# A helical minibinder on the surface of signal peptidase I

The surface this binder covers on signal peptidase I, from unclassified Euryarchaeota, is made of several strands, a short helix and the loops around them. It offers a mixture of nonpolar side chains, charged groups and backbone.

Target sequence: MFPLARFRVVDDSMEPTLKPGDYVVVNRWAYRFRDPREGEVVLLRSPEGPRFLLKRVVNVVDREKVFVLGDNLERSRDSRHFGPVHRSAILGRVLLTAKP

Starting binder, 92 residues: MSDLEEIVKIQRKYQGDPDMREVIRLAAGKSAPRVYKLQKEKPDLSPEEMAKEHDKILLESIKKALKERKGKSPKEFAEELAKEFGVKLENQ

The predicted pose of the binder on its target:
Amino acid sequence: MFPLARFRVVDDSMEPTLKPGDYVVVNRWAYRFRDPREGEVVLLRSPEGPRFLLKRVVNVVDREKVFVLGDNLERSRDSRHFGPVHRSAILGRVLLTAKP
Amino acid sequence: MSDLEEIVKIQRKYQGDPDMREVIRLAAGKSAPRVYKLQKEKPDLSPEEMAKEHDKILLESIKKALKERKGKSPKEFAEELAKEFGVKLENQ
């Protein structure tokens, strides 16, 4: 079982940081031993349906909830819409990006 | 002009300056406790209505940060905001 996974970016909610067609490497064990921190880009389960999202942690509201925003606020559906997300929805930390 | 449109205008103005993008991001993060409180106080708002209220709160936080930065470098101010959150900036 590898802690690292590769995901393809499909929407524009994280522009200019991440663009459609970019690949991210996600450490799926990043939060096994510590909590998410402000500034980190994370892969999370959407609270609004069966999909994965890439968003930036902008505040840790309490020990169990995290406020996330897309870097492209105009085109992002994020905690402004669905509130802070539970820690368990965070699947891993984005370590780096690779452009094709 | 909506609050979101004004926020986007500010983002575009500073898009080319990584330190100012960090100032804006940190200012946005400072608004999250007020946003969370609003959701608890008004659970009946639709996601669209909630987003409009959040955009108002977010814009207020960003404008305050931009005013407070006046006379300081973006990097210095980002470092000050990060210390307030207890977060170390990852600048290398």

All structures and effects on binding described here are computed, and none is measured. Each candidate is built on the best design so far, the incumbent, and compared with it. Substitutions are always in the binder.

## Helices 2 and 4 and their neighbours

The A32G substitution, in helix 2, is predicted to reduce affinity for the target. Neither this candidate nor the starting design can be placed reliably on the target, so contacts offer no explanation. Glycine may loosen the helix in this background, and the start remains the incumbent.

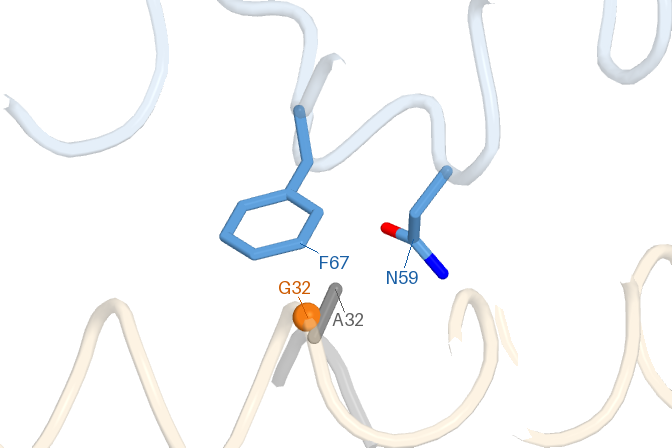
Binder A32G, with the old residue in gray, the new one in orange and target N59 and F67 in blue. Dashes in these pictures mark polar contacts in a single prediction; the discussion ignores those that don't recur across predictions.

Assuming the binder acquires F85R, in helix 4, the complex is expected to be far more stable. The binder now takes up a well-defined position, with R85 forming a salt bridge to target E38. Phenylalanine cannot pair with a carboxylate, so the new charge plausibly helps fix the binder's orientation. F85R is carried forward.

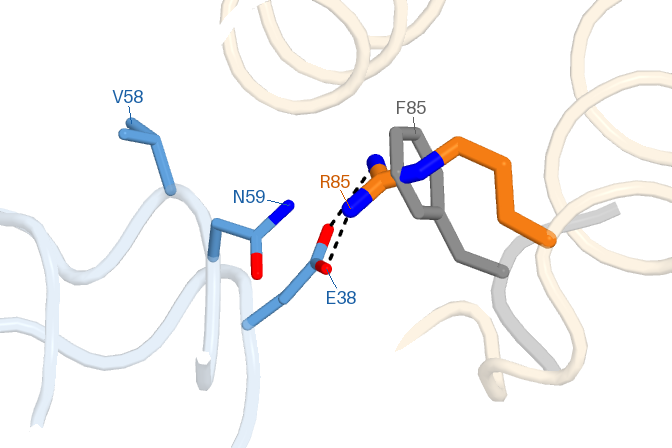
Binder F85R with target E38, V58 and N59.

If A51G+R85H goes ahead, the incumbent is predicted to be much the better binder. In the incumbent, A51 of helix 3 lies against target R80 and H81 and shares a backbone hydrogen bond with R80, while R85 pairs with target E38. The candidate has no dependable placement. Glycine removes a packing methyl group, and histidine is shorter than arginine and mostly uncharged, so either could be responsible.

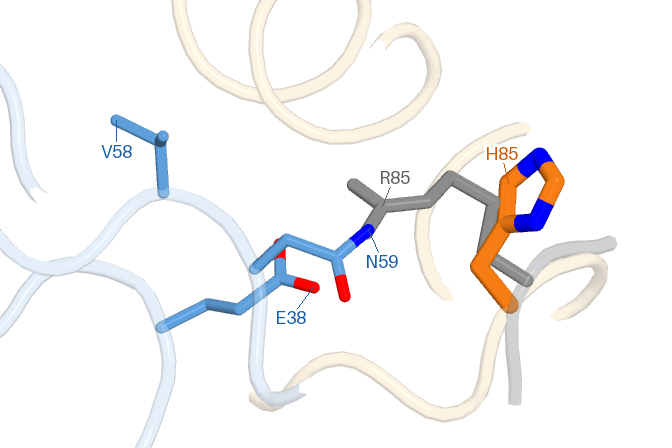
Binder R85H, overlaid on the incumbent's pose, with target E38, V58 and N59.

## Helix 1, the C-terminal tail and the face of helix 2

Carrying L4Y+Q92I, the binder is modelled to bind far worse than the incumbent. L4, in helix 1, rests on target loop residues L73 and E74, whereas Q92 at the end of the tail has no lasting partner. The candidate loses its defined binding mode. A tyrosine too bulky for the leucine's place is a reasonable suspect, though it is not tested alone.

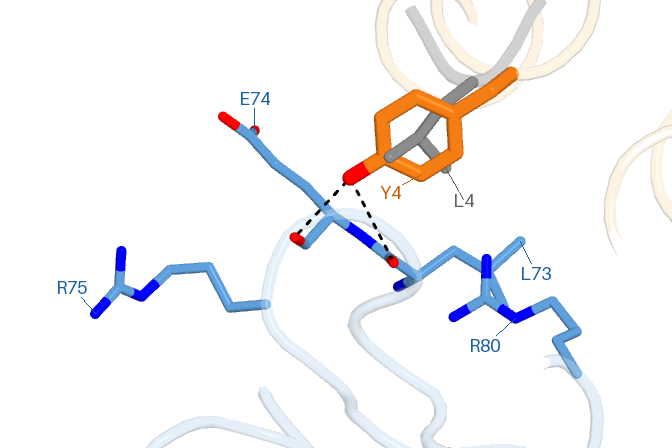
Binder L4Y with target L73, E74, R75 and R80.

Consider V87H, which is predicted to worsen binding. V87, in the tail just past helix 4, leans on target E38, and histidine keeps no steady hold there. Binder R25 also loses its packing and salt bridge with E38, and binder L4 leaves target L73. A new hydrogen bond from binder Q11 to the backbone of target D71 apparently fails to compensate.

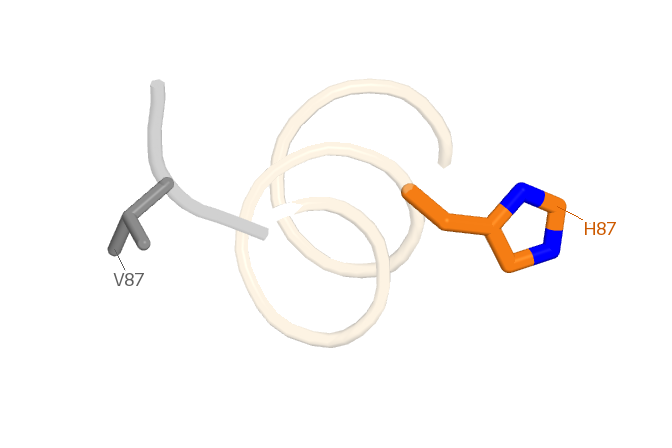
Binder V87H, with the incumbent overlaid on the new pose and no target residue near enough to draw.

The L4Y+Q39F pair greatly reduces predicted affinity. Before the change, L4 contacts target L73 and E74, and Q39 of helix 2 brushes target S79, F82, G83 and P84. Afterwards the binder's position is uncertain. Both candidates containing Y4 fare badly, which adds to the suspicion, but the new phenylalanine could also crowd the interface.

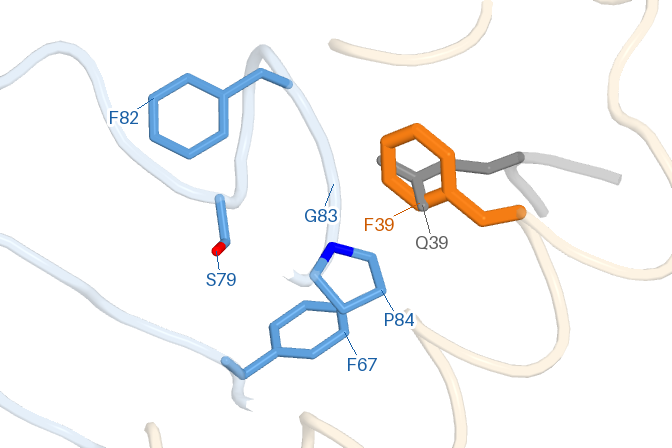
Binder Q39F with target F67, S79, F82, G83 and P84.

Assuming the binder acquires A32S+N91A, the modelled complex is about as stable as before. Serine, little larger than alanine, preserves the packing against target N59 and F67, and tail position 91 stays free of regular contact. A salt bridge appears between binder E90 and target R93 without evident net benefit, and the incumbent stays.

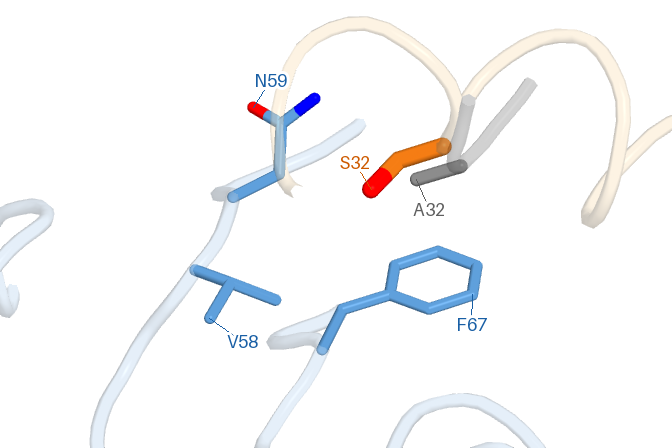
Binder A32S with target V58, N59 and F67.

## Helix 3 and the target's arginines

If M50R goes ahead, the incumbent is predicted to be outperformed. M50, in helix 3, only grazes target R80, while arginine forms a hydrogen bond to the backbone of target H81. A long side chain ending in donors probably suits this spot because it can reach a carbonyl that methionine cannot satisfy. M50R joins F85R in the incumbent.

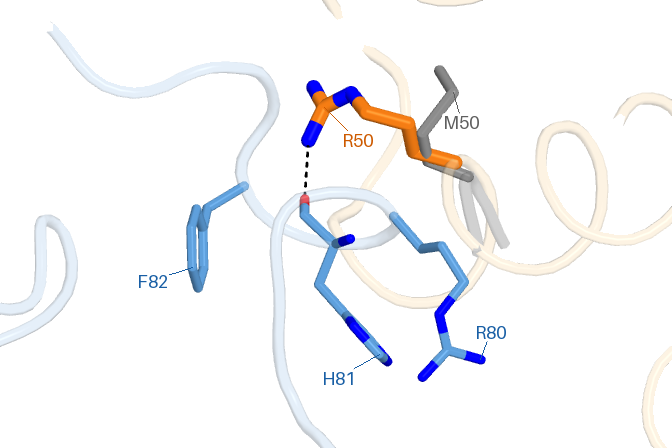
Binder M50R with target R80, H81 and F82.

Carrying K88V, the binder is expected to bind worse than the incumbent. K88, in the tail, sits near the like charge of target R37, and valine trades that for a faint touch on target E38. Removing a repulsion would ordinarily help, so the contacts do not explain this result.

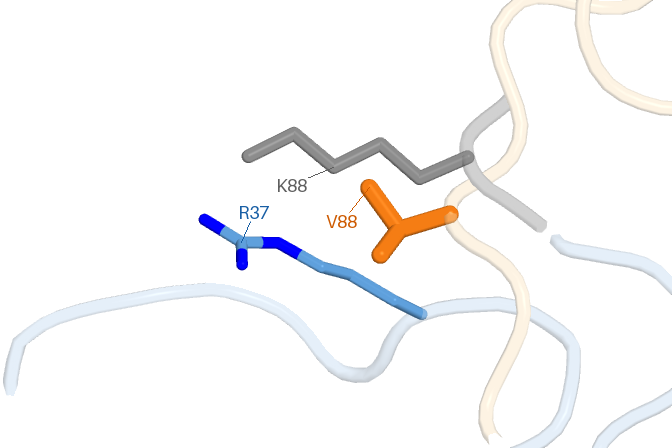
Binder K88V with target R37.

Consider A32D+A51G, which worsens computed binding. Aspartate gives up alanine's packing on target N59 and F67. G51 keeps the backbone hydrogen bond to target R80 but no longer packs against R80 and H81. Among other shifts, binder Q39 gains contact with target P84, and binder G29 loses a backbone hydrogen bond to target N59. A charge beside an aromatic ring and a missing methyl group could both contribute.

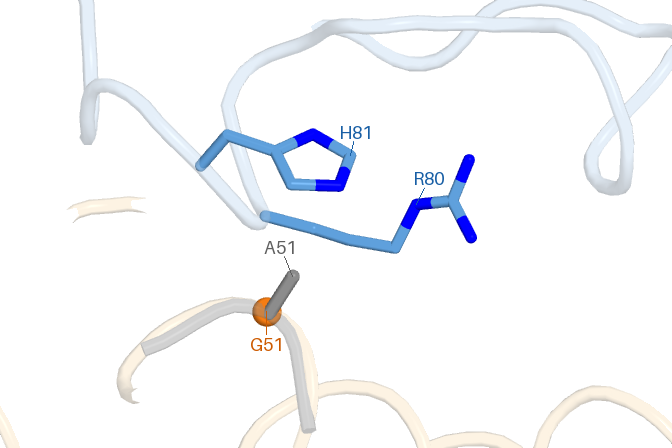
Binder A51G with target R80 and H81.

The E48L substitution sharply reduces predicted affinity. E48, in helix 3, forms a salt bridge with R77 in a target loop, and with leucine the binder has no reliable docking position. The size of the loss from one substitution suggests that this charge pair is an important anchor.

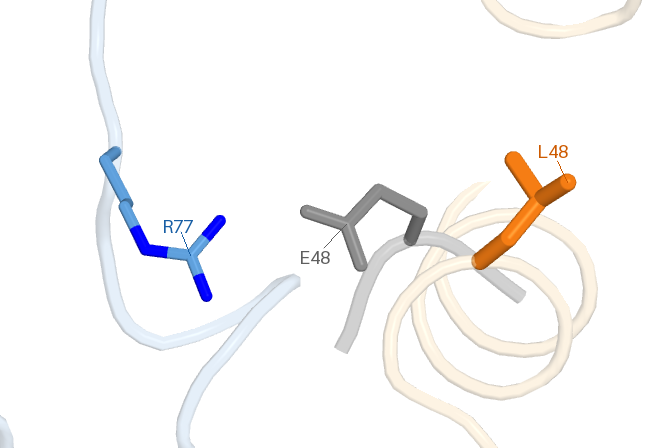
Binder E48L with target R77.

Assuming the binder acquires R25K, the complex is expected to be less stable. R25, in helix 2, lies against target G39 and R56. Lysine retains only the R56 contact and brings its own positive charge close to that residue. Arginine's flat group, with its charge spread out, may tolerate a neighbouring arginine better than lysine's compact ammonium does.

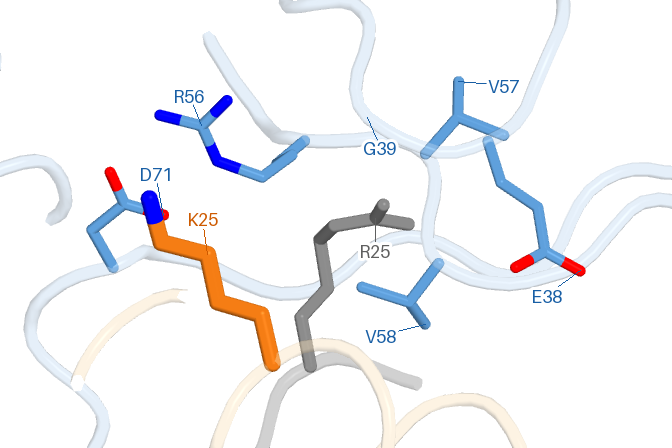
Binder R25K with target E38, G39, R56 and D71 among the surrounding residues.

If A51R+L58V goes ahead, the incumbent is predicted to be the better binder by a wide margin. R51 still touches target H81 but loses alanine's packing and backbone hydrogen bond with target R80. Further along helix 3, V58 rests on R80, where leucine only skimmed it and target L69. Helix 1 rearranges its contacts with target L73, and binder P47 leaves target H81. Arginine may prop helix 3 away from the surface, though its effect cannot be separated from the valine's.

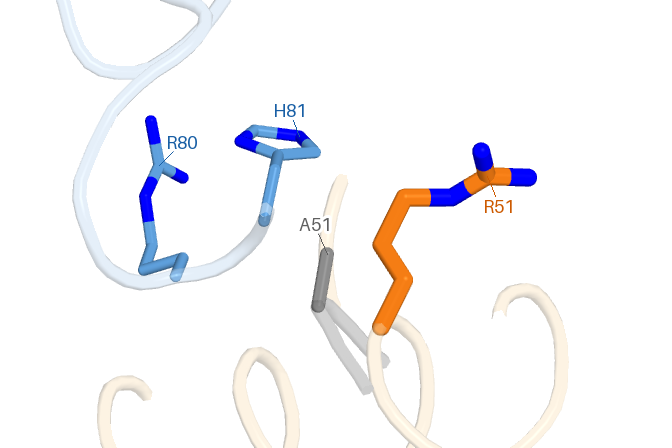
Binder A51R with target R80 and H81.

## Helices 2 and 1 along the strands and adjoining loop

Carrying P33N, the binder is modelled to bind like the incumbent. Proline at this helix 2 position makes only glancing contact with target N59, and asparagine does little more with target N59 and V61. Binder R25 loses its packing on target R56 at no apparent cost. The position seems peripheral, and P33 is retained.

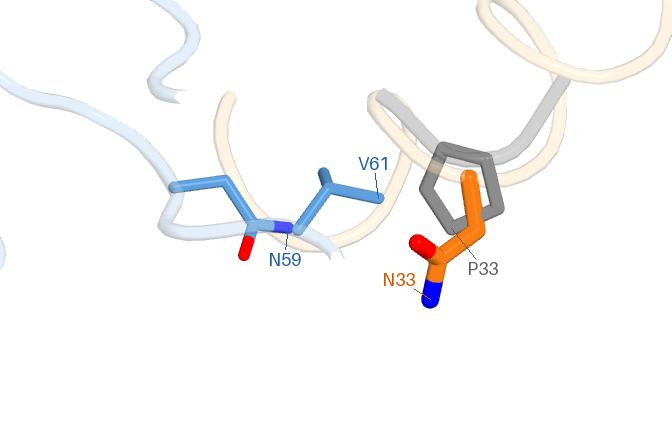
Binder P33N with target N59 and V61.

Consider A28M+A32G, which is predicted to improve binding greatly. A28, in helix 2, scarcely reaches target L69, whereas methionine packs against it. One turn along, glycine reduces the packing on target N59 and F67 to a light touch on N59. Binder S31 gains a hydrogen bond to target N59 and binder Y36 meets target D62, while binder Q11 and R25 lose their packing on target L73 and R56, respectively.

Methionine may fill a nonpolar gap while glycine lets the helix settle differently. A32G alone was unfavorable, but in another background, and A28M is never tried alone, so the credit belongs to the pair. Both are carried forward.

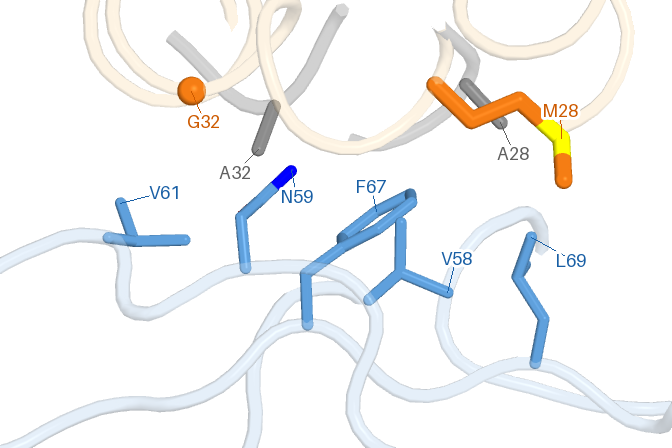
Binder A28M+A32G with target V58, N59, V61, F67 and L69.

The V35L substitution is about neutral with respect to predicted affinity. V35, in helix 2, contacts target V61 and F67, and leucine keeps only F67. The contacts of binder S31 and Y36 with target N59 and D62 also disappear, which suggests that neither is essential. Either aliphatic side chain seems adequate, and V35 stays.

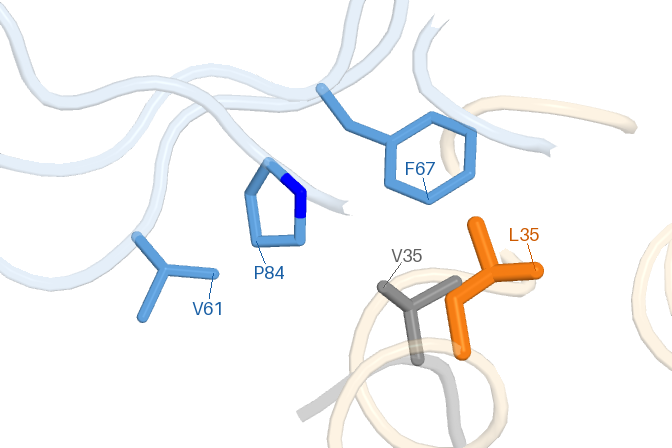
Binder V35L with target V61, F67 and P84.

Assuming the binder acquires Q11K, the complex is expected to be about as stable as before. Q11, in helix 1, just reaches target L73, and lysine is similarly marginal against target D71 and L73. It forms no salt bridge with the aspartate, which may be why the added charge brings nothing. The incumbent is unchanged.

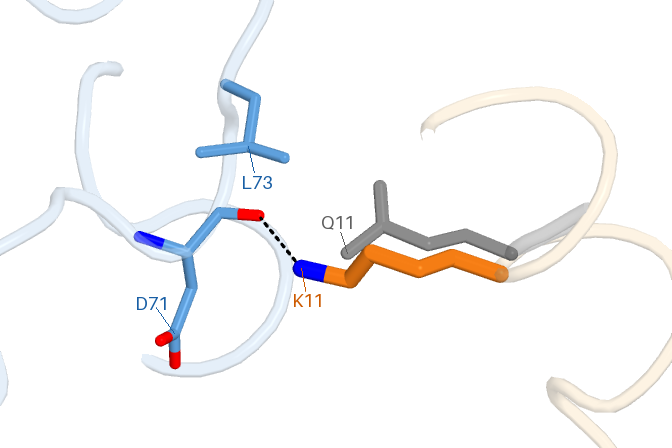
Binder Q11K with target D71 and L73.

## The interface as a whole

The best design of the series carries A28M+A32G+M50R+F85R. It is predicted to bind far better than the start, with a confidently modelled interface.

Final sequence: MSDLEEIVKIQRKYQGDPDMREVIRLAMGKSGPRVYKLQKEKPDLSPEERAKEHDKILLESIKKALKERKGKSPKEFAEELAKERGVKLENQ

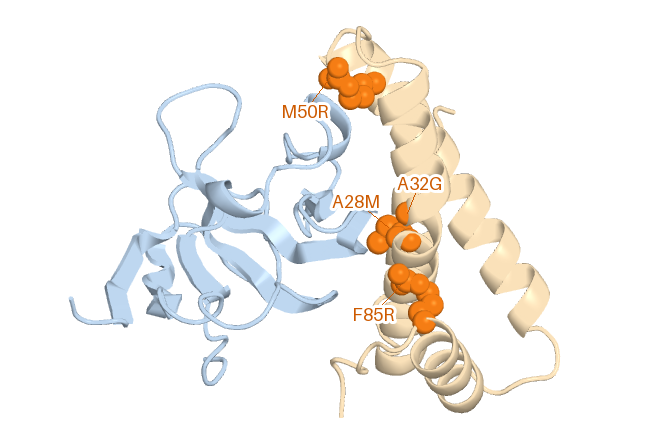
The final complex, with the target in pale blue, the binder in pale orange and the side chains that differ from the start as orange spheres.

On the target's strands, the predictions favor nonpolar cover from helix 2: M28 against target L69, in combination with G32, and valine or leucine at position 35 against target F67. At the target's short helix, they favor a close approach by helix 3, with alanine at position 51 and arginine at position 50 bonding to the backbone of target H81. In the final model, binder H54, D55 and L58 also engage target R80, though their individual worth is untested.

At the target's loops, the predictions favor complementary charge, with R85 for target E38 and glutamate at position 48. The latter's bridge to target R77 is seen in an earlier incumbent, although it is not among the final contacts. They also favor keeping binder R25, V87 and K88, and probably L4. They disfavor removing those charged partners and, on the less direct evidence of paired substitutions, tyrosine at position 4, aspartate at position 32, and either glycine or arginine at position 51.